# Designing a nanobody against a putative lipoprotein from a Campylobacterota bacterium

Target: MKPQPKKESWVVLIKSPKIKFHDIGYIIKDGEDVTLQLYSAGTAVESFEINHFICTRDGCMRKSSFNAEYLNSAYDDDLLKDLLMRRPIFDGKNLQKLQDGFEQKIKSKEYDILYKVTVDTLYFKDKKNHILFKLKRQ

Starting nanobody, numbered sequentially along the chain: QVQLQESGGGLVQAGGSLRLSCAASGSINSKYAMGWYRQAPGKQREFVAISDSRGILYAGSVKGRFTISRDNAKNTVYLQMNSLEPEDTAVYYCNVRYFIDQYWGQGTQVTVSA

Co-folded model of the target and the binder:
Amino acid sequence: MKPQPKKESWVVLIKSPKIKFHDIGYIIKDGEDVTLQLYSAGTAVESFEINHFICTRDGCMRKSSFNAEYLNSAYDDDLLKDLLMRRPIFDGKNLQKLQDGFEQKIKSKEYDILYKVTVDTLYFKDKKNHILFKLKRQ
Amino acid sequence: QVQLQESGGGLVQAGGSLRLSCAASGSINSKYAMGWYRQAPGKQREFVAISDSRGILYAGSVKGRFTISRDNAKNTVYLQMNSLEPEDTAVYYCNVRYFIDQYWGQGTQVTVSA
């Protein structure tokens, strides 16, 4: 009998060309599988389920296809998973230790990223692609 | 509530074929993704194939050898497994999902002998 996976509550802010959201979300971790569920006024409005592929309300797709459709095609396959796990992105490129977490500043022709993680927060901004993703522990 | 029943597993020699079936009962429709996962002893469950409204995805290890298909009138998904190898030995699980809903079958054993 499997116990229920741990469900963590976050205030989630997403500003991107594809998605605008600012309300409660839940991050559900089950081993290396992770899901972000987004709620508006108590009703689920979206889910990003990440395992071998990524499933959204619109269906399941390869991680590279998700990046091309929802984020940026130049991002590595694990970017969304790393964000939801609050891990270093791009295999730890330019990782700088902070007092209560870490940051990465990653710039290329395709993106211009500031990524900061603390115990209770996450901030991801790509200035070139107009993507902002923030988590604050509720 | 959806219930899933897999069938078609068994023992087969390497190079052989098997066809798995999974019938879903309850309220599902064509929006649900239907697929297959497998778990070998001592390993984590791994993705095999999935079919949904966007199309079909295969794990790289089975692409070209396995074919997923579905019969929406019967709420049934199939996995045709050809050119079976001993490394394909596992319990195969049916999976049905849509949005925040997800259901798993009990599994069917596939054993491929050298």

All structures and outcomes here are computed predictions, and none has been confirmed by experiment.

## Arg54→Thr and Ile100→Tyr

The binder's Arg54, in CDR2, lies against target Asp58, Gly59 and Met61 and forms a salt bridge with Glu69. Its Ile100, in CDR3, rests on target Gln37 and Ala44. On this prediction, the two mutations would make binding much weaker than in the starting design, which stays the incumbent.

The candidate has no reliable placement. Threonine cannot replace the salt bridge, and tyrosine may be too bulky; either could be responsible.

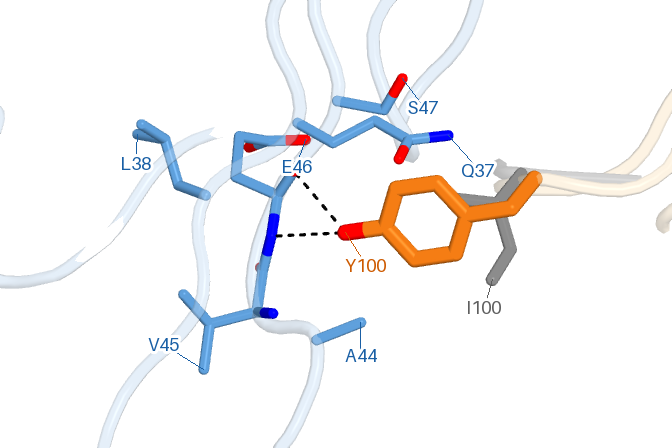
Ile100→Tyr near target Gln37, Ala44 and Val45, with the old side chain gray, the new one orange and target residues blue. Each close-up shows one of several predicted models, with close polar atoms joined by dashes; the text follows the consensus of the predictions, so the two can differ.

## Ser53→Met and Leu57→Ile

In the binder's CDR2, Ser53 grazes target Asp58, while Leu57 sits against target Phe53, Cys60, Met61 and Arg62. Per the model, this pair probably enhances recognition of the target, and both mutations are carried forward.

Met53 now leans on Asp58, and Ile57 keeps Phe53 and Met61. Added packing or a better-fitting branched side chain could explain the gain.

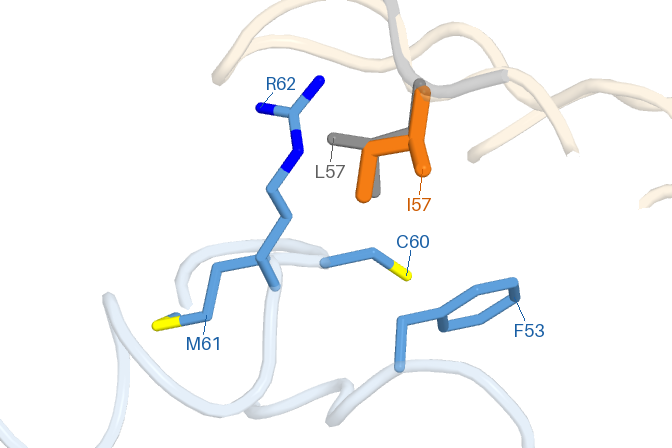
Leu57→Ile beside target Phe53, Cys60, Met61 and Arg62.

## Arg54→Met and Tyr98→Gln

The binder's Arg54 pairs with target Glu69, and its Tyr98, in CDR3, brushes target Arg57. The candidate's predicted association is strongly disfavored relative to the incumbent.

Met54 only skims the target, Gln98 finds no lasting partner, and Met53 leaves Asp58. Methionine offers length without charge, so the missing salt bridge is a plausible cause.

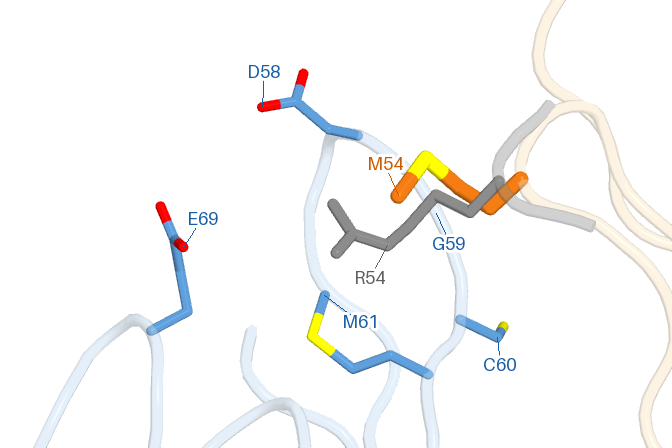
Arg54→Met near target Asp58, Gly59, Met61 and Glu69.

## Ile50→Tyr and Arg97→Gln

The binder's Ile50, in CDR2, touches target Phe53. Its Arg97, in CDR3, forms a salt bridge with target Glu49 and contacts Cys55. The predicted outcome of changing both is a steep decline.

No dependable pose emerges. Glutamine gives up the charge pairing, while tyrosine may crowd Phe53.

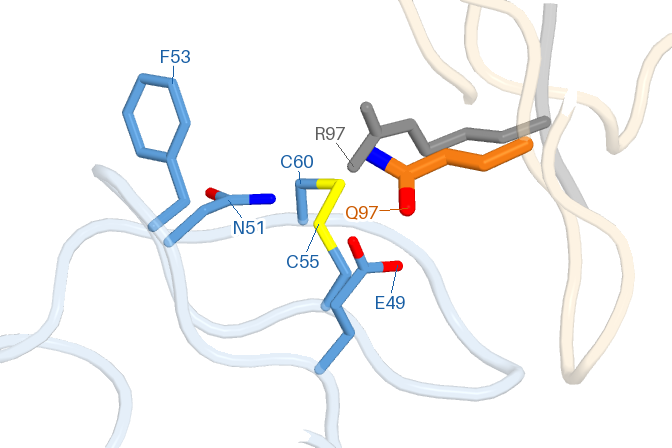
Arg97→Gln near target Glu49, Phe53 and Cys55.

## Asp52→Glu and Phe99→Asp

The binder's Asp52, in CDR2, hydrogen-bonds to the backbone of target Cys60. Its Phe99, in CDR3, covers the target strand from Ala44 to Ser47, plus Arg57. Grafting these mutations onto the incumbent greatly loosens its modelled grip.

The model cannot settle on a complex. Aspartate trades a broad nonpolar surface for negative charge near target Glu46, and the longer Glu52 may misplace the hydrogen bond.

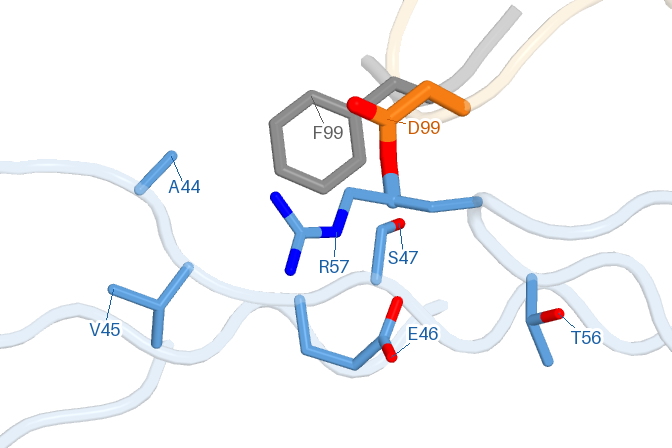
Phe99→Asp beside target Ala44 to Ser47 and Arg57.

## Ile50→Glu and Ile100→Leu

These binder isoleucines contact target Phe53 and Ala44, respectively. On this prediction, replacing them would make binding far weaker.

Glu50 loses Phe53, and Leu100 shifts to Gln37. Binder Asp52 and Met53 gain contacts, but Arg97 loses its bridge to target Glu49, and framework Phe47 leaves target His52. Placing charge against a hydrophobic patch may have displaced the binder.

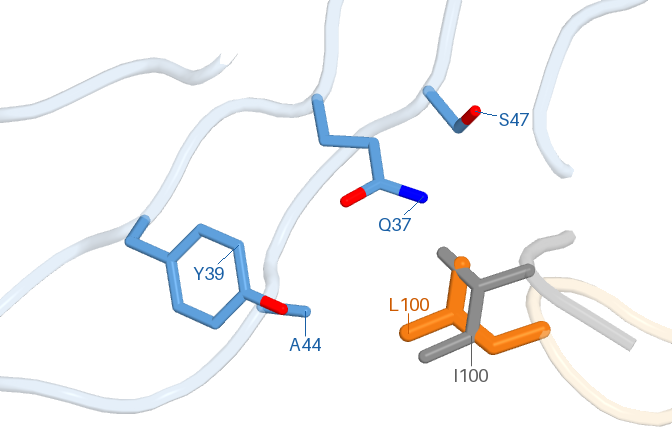
Ile100→Leu near target Gln37, Tyr39 and Ala44.

## Arg54→Leu and Phe99→Glu

The binder's Arg54 reaches target Glu69, and its Phe99 lies along target Ala44 to Ser47. Per the model, this pair probably impairs recognition severely.

The candidate's position is unresolved. Leucine removes a charge pairing and glutamate puts acid near Glu46, so both CDRs may suffer.

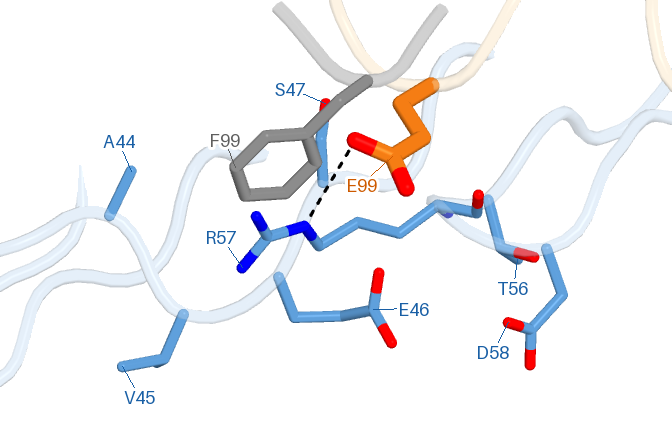
Phe99→Glu beside target Ala44, Val45, Glu46 and Arg57.

## Arg54→Gln and Ile57→Lys

The binder's Arg54 bridges to target Glu69, while its Ile57 nestles against target Phe53 and Met61. For this candidate, computed association falls far below the incumbent's.

Gln54 and Lys57 hydrogen-bond to the backbones of target Asp58 and Cys60, respectively. Both leave Met61, the salt bridge disappears, and binder Met53 loses Asp58. The new hydrogen bonds apparently cannot repay those losses.

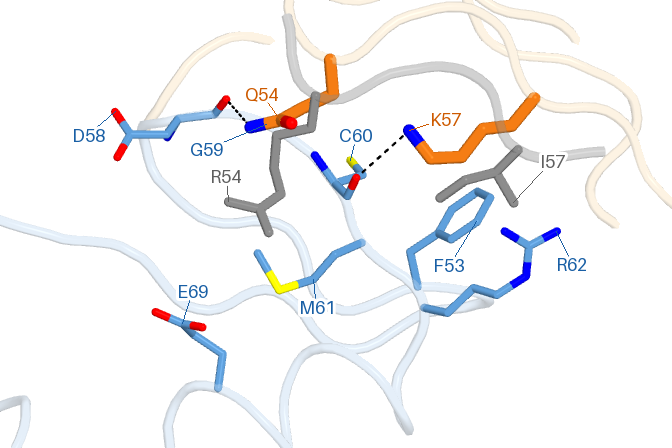
Arg54→Gln and Ile57→Lys near target Phe53, Asp58, Cys60, Met61 and Glu69.

## Ile57→Phe and Phe99→Glu

The binder's Ile57 meets target Phe53 and Met61, and its Phe99 spans the target strand around Val45. The predicted result of these changes is a sharp drop in binding.

No trustworthy pose is found. Every candidate so far with an acid at 99 has fared this way, so the ring at 57 cannot be judged separately.

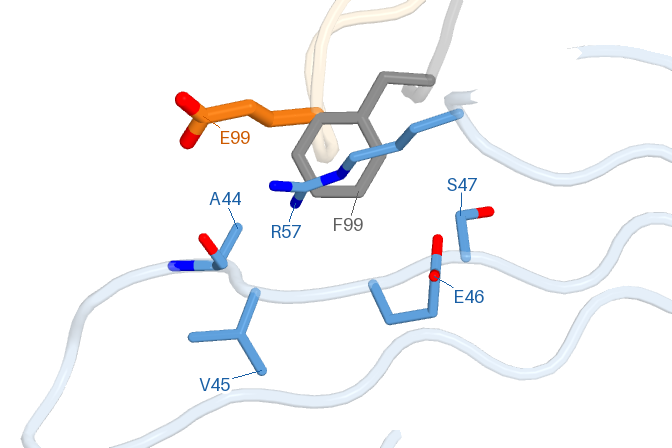
Phe99→Glu with target Ala44 to Ser47 and Arg57.

## Asp52→Ser and Phe99→Met

The binder's Asp52 bonds to the backbone of target Cys60, and its Phe99 contacts target Ala44 to Ser47 and Arg57. Grafting in this pair improves the predicted grip, and both mutations join the incumbent.

Ser52 keeps the hydrogen bond and fits against Gly59 and Cys60. Met99 retains all the ring's partners except Ser47, and binder Tyr98 settles onto Arg57. A small neutral residue may suit the vicinity of acidic Asp58, while flexible methionine preserves nonpolar cover.

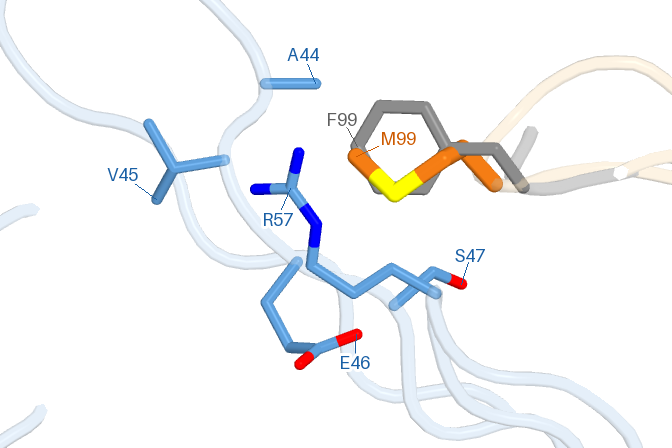
Phe99→Met beside target Ala44 to Ser47 and Arg57.

## Ala33→Glu and Tyr98→Ile

The binder's Ala33, in CDR1, lightly touches target Cys60, and its Tyr98 rests on target Arg57. On this prediction, the mutations would weaken binding greatly.

No convincing complex forms. Glutamate may not fit where alanine did, and isoleucine may lack the reach to meet Arg57.

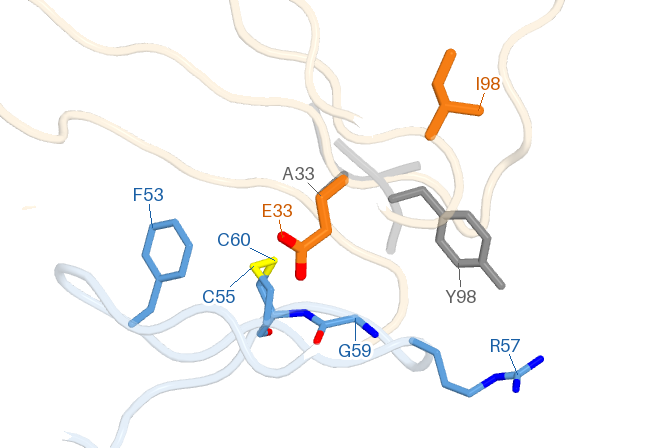
Ala33→Glu and Tyr98→Ile, laid onto the incumbent's pose near target Phe53, Arg57 and Cys60.

## Tyr58→Val and Gln102→Lys

The binder's Tyr58, in CDR2, grazes target Arg62, and its Gln102, in CDR3, grazes target Glu49. Per the model, these mutations probably leave recognition about the same, and the incumbent stands.

Val58 remains peripheral, while Lys102 forms a salt bridge with Glu49. That may add little because binder Arg97 already pairs with this acid.

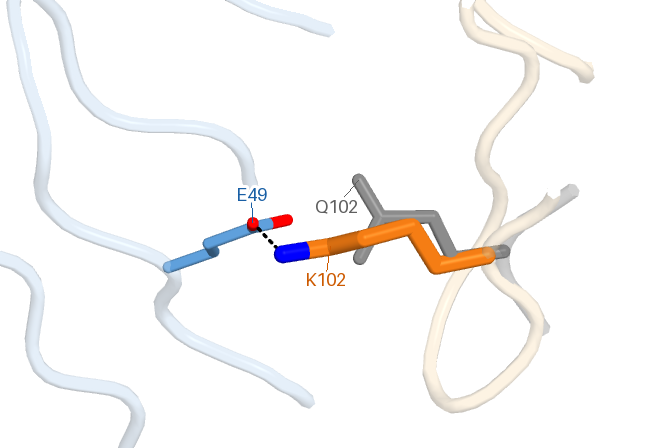
Gln102→Lys beside target Glu49.

## Arg54→Lys and Tyr98→Arg

The binder's Arg54 runs along target Asp58 to Met61 and pairs with Glu69, while its Tyr98 leans on target Arg57. The candidate's predicted association is favored over the incumbent's, so both mutations are kept.

Lys54 preserves the salt bridge, Arg98 hydrogen-bonds to the backbone of Arg57, and Met99 picks up target Ser47. These features seem to outweigh lost packing at Cys60 and between binder Met53 and target Asp58. Two arginines can plausibly meet here because the bond involves backbone.

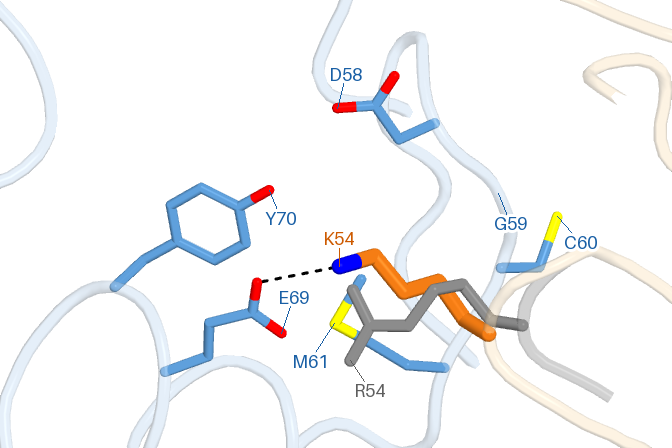
Arg54→Lys near target Asp58, Gly59, Met61 and Glu69.

## Lys54→Tyr and Arg97→Phe

The binder's Lys54 and Arg97 form salt bridges with target Glu69 and Glu49, respectively. With both changed, the computed outcome is a large decline.

The pose becomes uncertain, probably because neither aromatic ring can balance a negative charge.

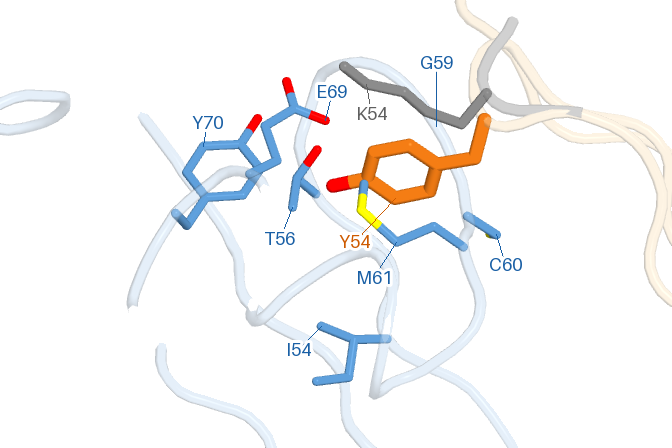
Lys54→Tyr, laid onto the incumbent's pose near target Gly59, Met61 and Glu69.

## Ile57→Ser and Arg98→Met

The binder's Ile57 now contacts target Phe53, Met61 and Arg62, and its Arg98 bonds to the backbone of target Arg57. Introducing this pair drastically loosens the modelled grip.

No reliable arrangement is predicted. Serine likely leaves the hydrophobic patch uncovered, and methionine's side chain cannot donate the hydrogen bond.

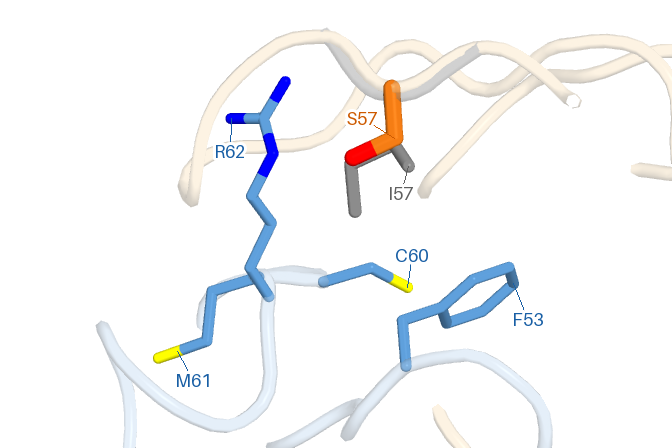
Ile57→Ser, laid onto the incumbent's pose near target Phe53, Met61 and Arg62.

## Ile50→Leu and Ile57→Ser

The binder's Ile50 touches target Phe53 and Cys60, and its Ile57 shares Phe53. On this prediction, the pair would make binding much weaker.

Again the model finds no firm pose. Both candidates with Ser57 fare badly, which casts suspicion on serine and leaves leucine's own effect unknown.

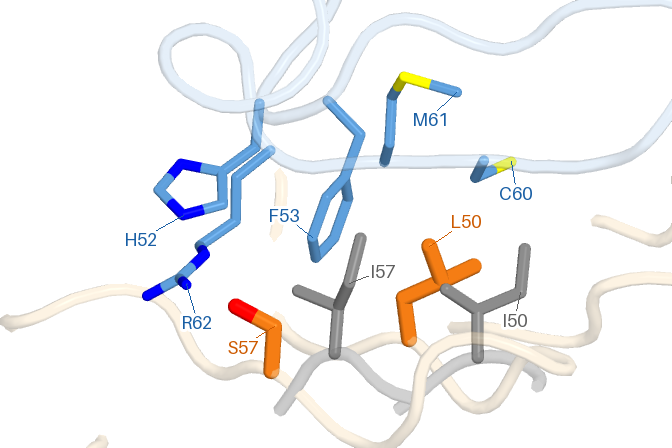
Ile50→Leu and Ile57→Ser near target Phe53, Cys60 and Met61.

## Lys54→Arg and Met99→Phe

The binder's Lys54 pairs with target Glu69, and its Met99 covers target Ala44 to Ser47 and Arg57. Per the model, restoring both starting residues probably impairs recognition greatly.

The salt bridge and strand contacts survive, but position 54 leaves target Asp58, Ser52 loses Gly59, and Arg98 loses its backbone bond. The larger side chains may disturb their newer neighbors, though the contacts do not fully explain so large a drop.

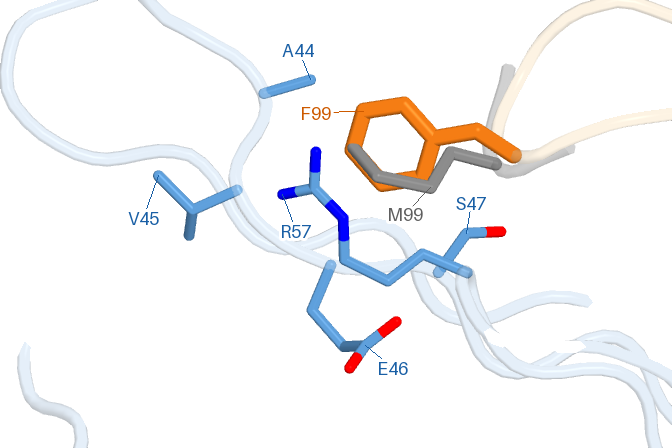
Met99→Phe beside target Ala44 to Ser47 and Arg57.

## The resulting design

The best design carries Asp52→Ser, Ser53→Met, Arg54→Lys, Leu57→Ile, Tyr98→Arg and Phe99→Met. It is predicted to bind far better than the start, with a confidently modelled interface.

Final sequence: QVQLQESGGGLVQAGGSLRLSCAASGSINSKYAMGWYRQAPGKQREFVAISSMKGIIYAGSVKGRFTISRDNAKNTVYLQMNSLEPEDTAVYYCNVRRMIDQYWGQGTQVTVSA

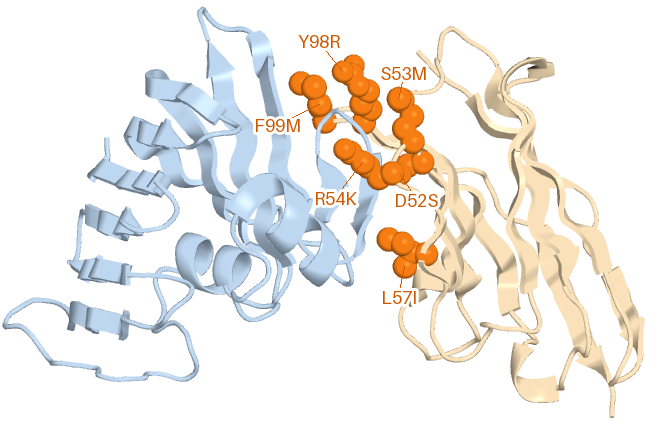
The final complex, with the target pale blue, the binder pale orange and side chains that differ from the start as orange spheres.

## What this target wants

Because mutations came in pairs, individual preferences are inferred. The predictions favor positive charge at binder positions 54 and 97, facing target Glu69 and Glu49, with lysine at 54 in the final setting. They favor hydrophobic cover of target Phe53 by binder Phe47, Ile50 and Ile57, and of the strand around target Ala44 by Met99 and Ile100. They also favor hydrogen bonds to target backbone, from a small Ser52 to Cys60 and a long Arg98 to Arg57.

The predictions argue against neutral residues at 54 or 97, acids at 99, and polar or aromatic replacements at 50 and 57. An extra salt bridge to Glu49 shows no clear benefit, and even conservative swaps need checking alongside their neighbors.